Biochemist: The target is ribosomal silencing factor RsfS from an Armatimonadota bacterium: MTTEEKVSVVLQALDERKAQEIRVLDVSERTQLTDRLIICSGTSNIHIRAVVDRILEMMKERGIKGIRCEGYREARWVLIDFGDVVVHVFDPEERAYYRLEEFWTRAPRPAEASLPASQAG

The starting binder is a nanobody, numbered sequentially along its chain: QVQLQESGGGLVQAGGSLRLSCAVSGITVSDYDMYWYRQAPGKQRELVAIIDSFGLIGYADSAKGRFTISRDNTKNTVYLQMDNLKPEDTAVYYCNALTPSTNYWGQGTQVTVSS

Where does it sit?

Structural biologist: Binder CDR2 lies against the target's T31 loop and the helix carrying F103 and W104. CDR3 meets target E70, W77 and Y98, while CDR1 touches target L100. All structures and outcomes here are unverified predictions from a model. Each variant is compared with the reference, the best design so far.

Biochemist: Is predicted binding stronger or weaker with P100E?

Structural biologist: Much weaker. Binder P100, in CDR3, rests against target E70 and W77, and the variant has no reliable pose. Glutamate plausibly gives up the ring's packing while bringing negative charge near E70.

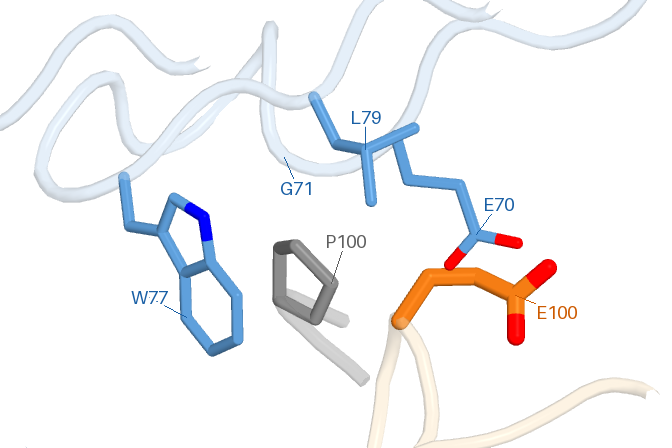
P100E on the reference pose near target E70 and W77, with old side chains gray, new ones orange and target residues blue. The close-ups each come from a single predicted structure, whose polar contacts are dashed; the discussion ignores those that don't recur across predictions.

Biochemist: Would P100I impair recognition of the target?

Structural biologist: Yes, severely, in the prediction. Isoleucine is nonpolar, yet it too leaves the placement uncertain. Charge therefore cannot explain both losses; proline's compact shape or its restraint on the loop probably matters.

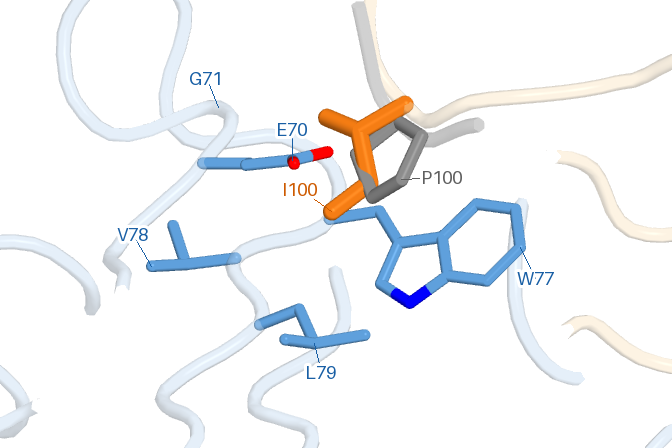
P100I beside target E70, W77 and L79.

Biochemist: Does L56V/G58M/S101L make a better binder?

Structural biologist: No, a far worse one is predicted, with no dependable pose. In CDR2, L56 nestles among target V27, R30, T31, L37 and W104, and G58 grazes target F103. In CDR3, S101 hydrogen-bonds to the target's G71 backbone. Valine shortens the reach, methionine adds bulk and leucine removes a hydroxyl; any could contribute.

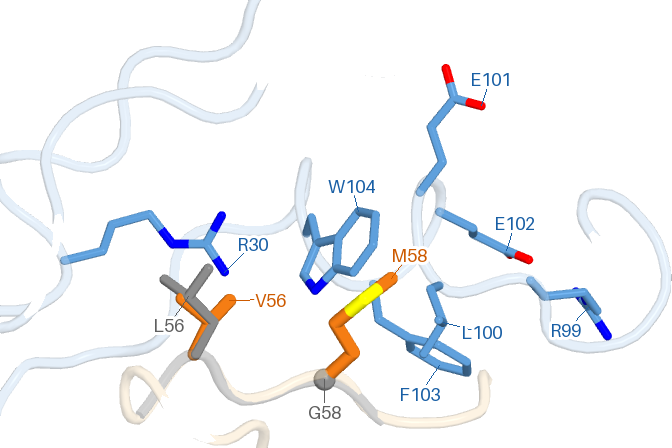
L56V/G58M on the reference pose near target R30, F103 and W104.

Biochemist: Does F54D lose affinity?

Structural biologist: Yes, a large loss is predicted, and the pose becomes uncertain. Binder F54, in CDR2, lies against target L33, T34, D81 and V86, with a backbone hydrogen bond to T31. Aspartate likely leaves that pocket underfilled and repels D81.

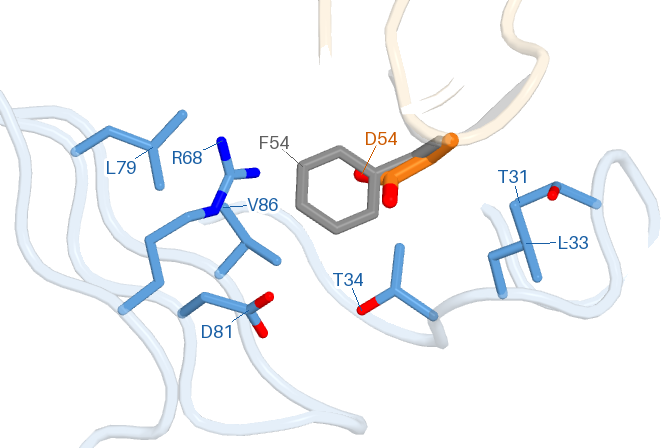
F54D on the reference pose near target L33, D81 and V86.

Biochemist: Stronger or weaker with F54Y/L98W/T99Y?

Structural biologist: Much weaker, as modelled, without a settled pose. Besides adding a hydroxyl at 54, this enlarges two CDR3 residues: L98, which contacts target W77 and Y98, and T99, which hydrogen-bonds to target E70. Crowding is possible, but no substitution is isolated.

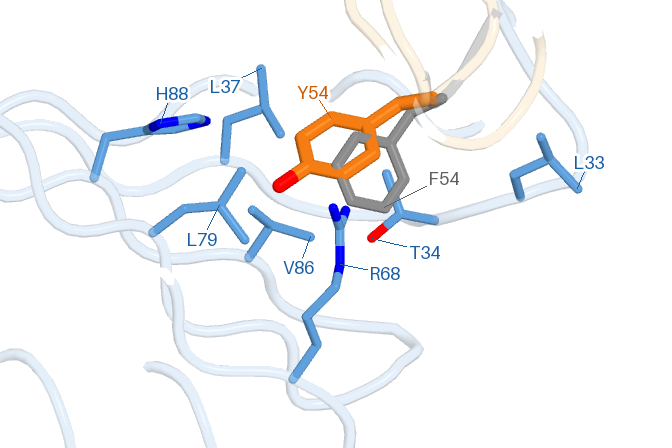
F54Y on the reference pose near target L33, R68 and V86.

Biochemist: Would D33E/G58N/Y59F impair recognition?

Structural biologist: Yes, the predicted loss is large, and no convincing complex forms. Binder D33, in CDR1, only brushes target W77 and L100. Y59, in CDR2, bonds to target R106 through its backbone, which phenylalanine retains. Asparagine might crowd position 58, but the contacts don't settle the cause.

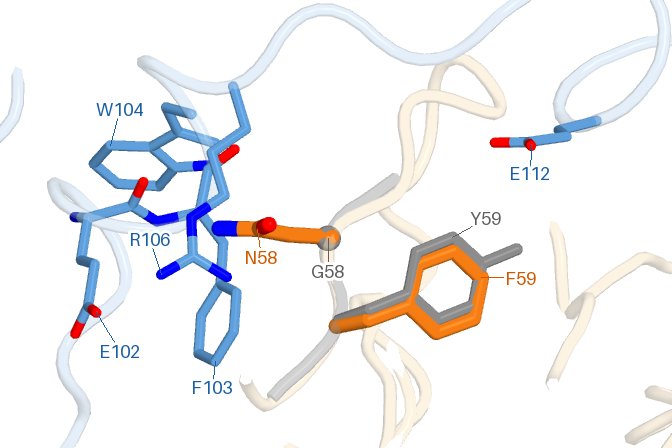
G58N/Y59F on the reference pose near target F103 and R106.

Biochemist: Does G58L/Y59M/L98W improve the binder?

Structural biologist: No, it is predicted to be far worse and cannot be placed reliably. It adds bulk near target F103, removes the ring at binder 59, and puts a large indole where leucine fits against target W77 and Y98. Their effects can't be separated.

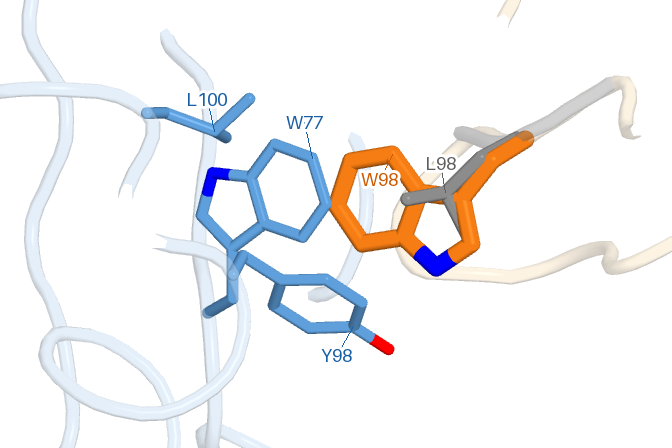
L98W on the reference pose near target W77, Y98 and L100.

Biochemist: Does D33V/I57Y/L98W lose affinity?

Structural biologist: Yes, heavily, in the model, and no clear pose emerges. Binder D33 loses its charge, and CDR2's I57, which only skims target F103, P108, E112 and A113, becomes aromatic. Every variant containing L98W has fared badly, though always alongside other substitutions.

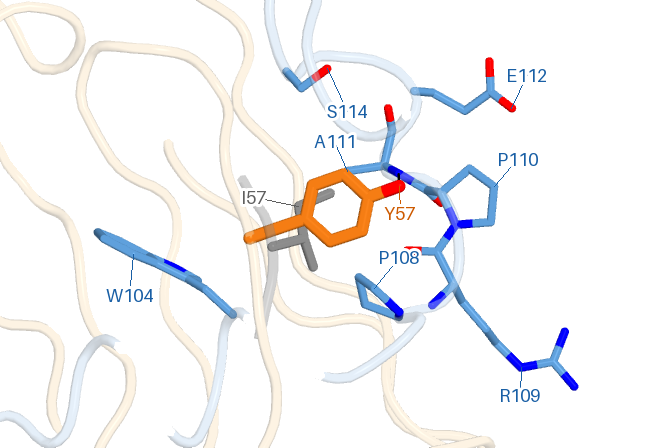
I57Y near target W104, P108 and E112.

Biochemist: Stronger or weaker with F54D/I57W/G58I?

Structural biologist: Predicted binding is much weaker, with no trustworthy pose. F54D, which removes the ring beside target L33 and V86, is damaging alone, so we learn little about the larger residues at binder 57 and 58.

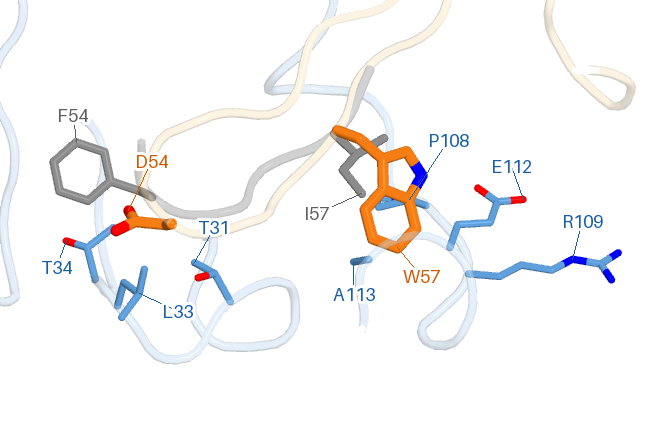
F54D/I57W on the reference pose near target L33, T34, P108 and E112.

Biochemist: Would I50L/F54P/Y59R impair recognition?

Structural biologist: Yes, greatly, by prediction; the placement is unresolved. Leucine reshapes CDR2's I50, which leans on target F103. Proline removes the aromatic ring at 54 and constrains a backbone that bonds to target T31. Arginine at 59 could repel target R106. All are plausible causes.

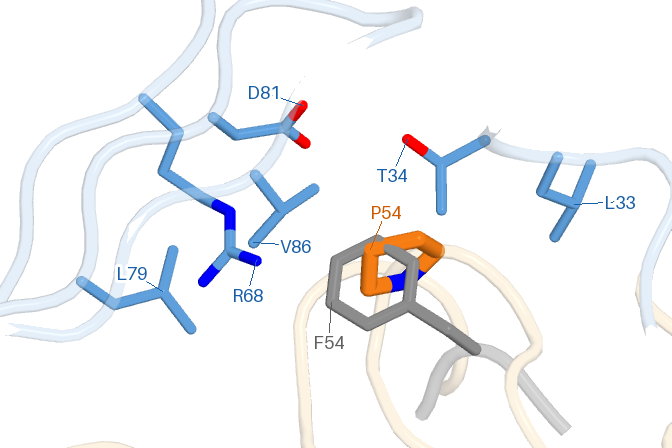
F54P near target L33, D81 and V86.

Biochemist: Is L56P/Y59G/L98K a better binder?

Structural biologist: No, far worse in the model, which finds no firm pose. Binder L56 and L98 both make nonpolar contacts, near target W104 and W77 respectively, that proline and lysine may reproduce poorly. Glycine could also loosen the backbone that meets target R106.

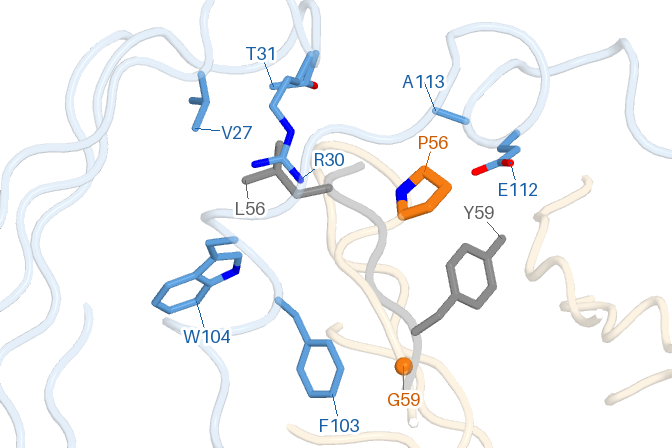
L56P/Y59G on the reference pose near target V27, T31 and W104.

Biochemist: Does G58R lose affinity?

Structural biologist: Yes, the computed loss is large, with no credible pose. Binder G58 makes only glancing contact with target F103, yet replacing it is enough. There may be little room for a side chain, which would fit all the other variants at 58.

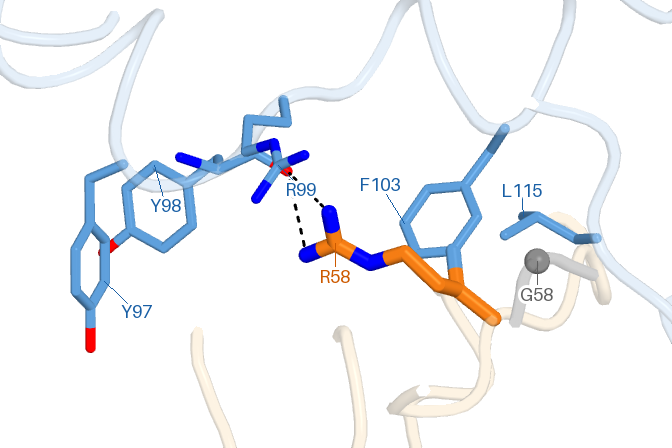
G58R near target Y98, R99 and F103.

Biochemist: Stronger or weaker with Y35F?

Structural biologist: Stronger, in the prediction, so it becomes the reference. This CDR1 ring sits against target L100 with or without its hydroxyl. Shedding a polar group beside leucine may help in this setting, but the unchanged contact doesn't explain the gain.

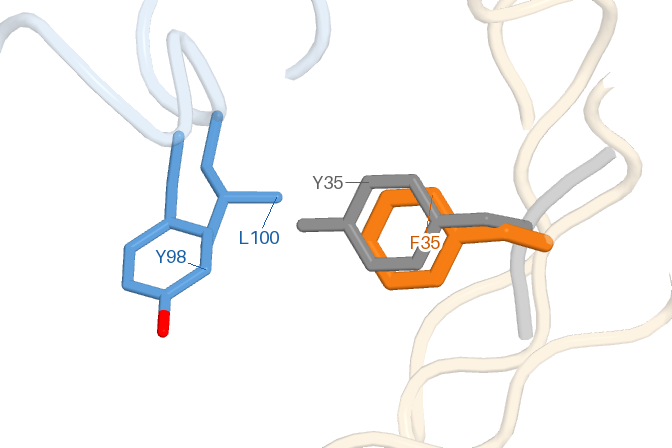
Y35F beside target Y98 and L100.

Biochemist: Would S53R/F54Y/T99S impair recognition?

Structural biologist: No, predicted recognition improves greatly, and this is the new reference. In CDR2, S53 hydrogen-bonds to target R68; arginine instead forms a salt bridge with target E70 and lies against L79. Y54 keeps the phenylalanine's contacts and adds hydrogen bonds to target R68 and D81. Binder 99 only brushes target E70 and W77, before and after, and binder D31 loses a backbone hydrogen bond to R68.

The new polar pairings probably help, though credit belongs to the set. F54Y is evidently tolerable here, which casts suspicion on its earlier partners, L98W and T99Y.

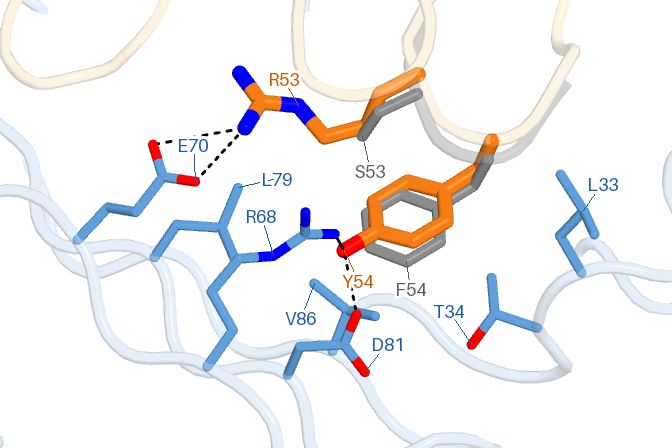
S53R/F54Y near target R68, E70, L79 and D81.

Biochemist: Does D31N/D33E/F35Y make a better binder?

Structural biologist: Yes, the model favors it, and all three CDR1 substitutions carry forward. N31 gives up the aspartate's salt bridge with target R68 and hardly touches it. The longer E33 now packs against target W77 and L100. Restored Y35 trades contact with L100 for a hydrogen bond to the target's Y98 backbone, while binder I50 picks up L100. The hydroxyl's value may depend on its neighbors, but these substitutions aren't separated.

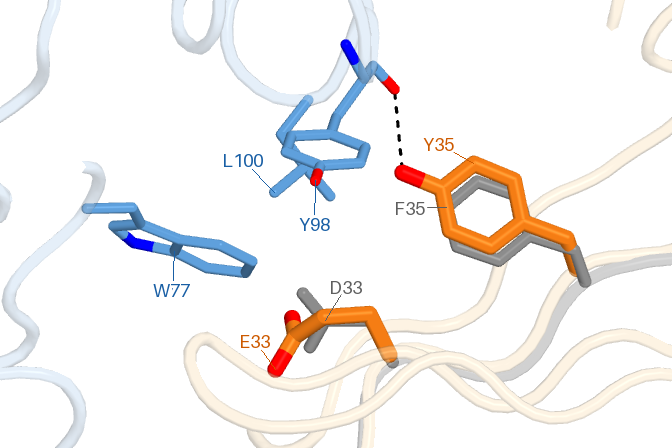
D33E/F35Y beside target W77, Y98 and L100.

Biochemist: Does D52V/R53N/Y54N lose affinity?

Structural biologist: Yes, predicted affinity falls sharply, and the pose is no longer reliable. Valine cannot make binder D52's hydrogen bond to target W104. Asparagine at 53 cannot form the salt bridge with target E70, and at 54 it lacks the ring that fills the pocket by target L33 and V86. Three neighboring CDR2 contacts are compromised together.

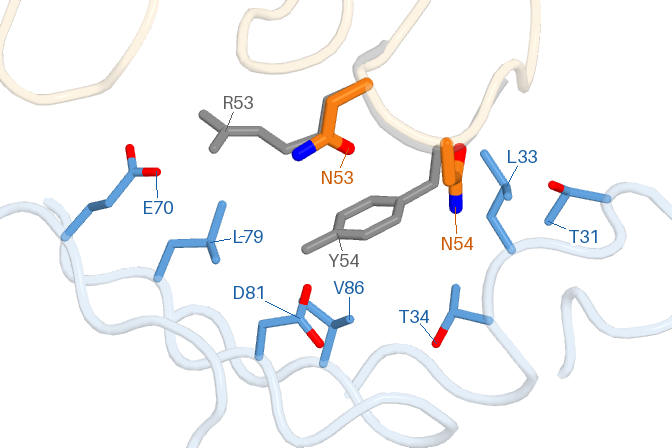
R53N/Y54N on the reference pose near target L33, E70 and D81.

Biochemist: Stronger or weaker with E33D/R53S/N103R?

Structural biologist: Much weaker, as predicted, and the binder shifts. In CDR3, N103 has no steady contact, whereas arginine packs against and hydrogen-bonds to target Y98. Binder Y54 also regains a bond to target R68. But D33 only grazes target W77 and L100, and S53 loses target E70 and L79. Binder Y35, I50 and Y59 lose their contacts with target Y98, L100 and R106, respectively. The gains apparently cannot offset the losses.

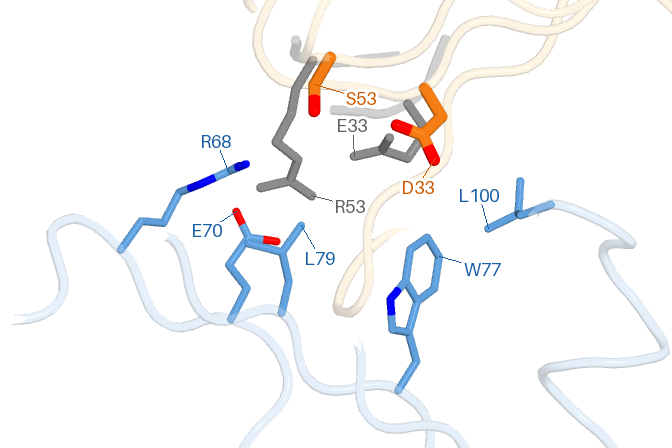
E33D/R53S near target E70, W77, L79 and L100.

Biochemist: Which design is best overall?

Structural biologist: The one carrying D31N/D33E/S53R/F54Y/T99S, with Y35 restored. It is predicted to bind far better than the start, with a confidently modelled interface: QVQLQESGGGLVQAGGSLRLSCAVSGITVSNYEMYWYRQAPGKQRELVAIIDRYGLIGYADSAKGRFTISRDNTKNTVYLQMDNLKPEDTAVYYCNALSPSTNYWGQGTQVTVSS

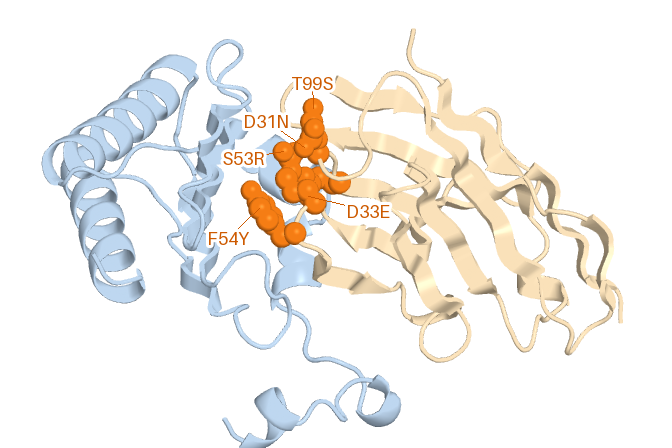
The final complex, with the target pale blue, the binder pale orange and side chains that differ from the start as orange spheres.

Biochemist: So what does this target want from a binder?

Structural biologist: The predictions favor an interface centered on CDR2. Binder 54 suits an aromatic ring against target L33 and V86, with tyrosine also bonding to D81. Arginine at 53 reaches target E70, despite lying near the like-charged R68. D52 bonds to target W104, and L56 packs beside it.

Around that core, the favored design has binder L47 and I50 on target F103, and E33 against target W77 and L100. Binder Y35 bonds to target Y98, while binder L98 and P100 flank target W77. The binder's Y59 backbone and framework D61 hold target R106. Several of these preferences rest only on contacts or combined substitutions.

The clearest things to avoid are aspartate at binder 54, replacing P100 and adding bulk at G58; tryptophan at 98 is also suspect. The predictions favor keeping the existing fit while extending side chains toward nearby partners.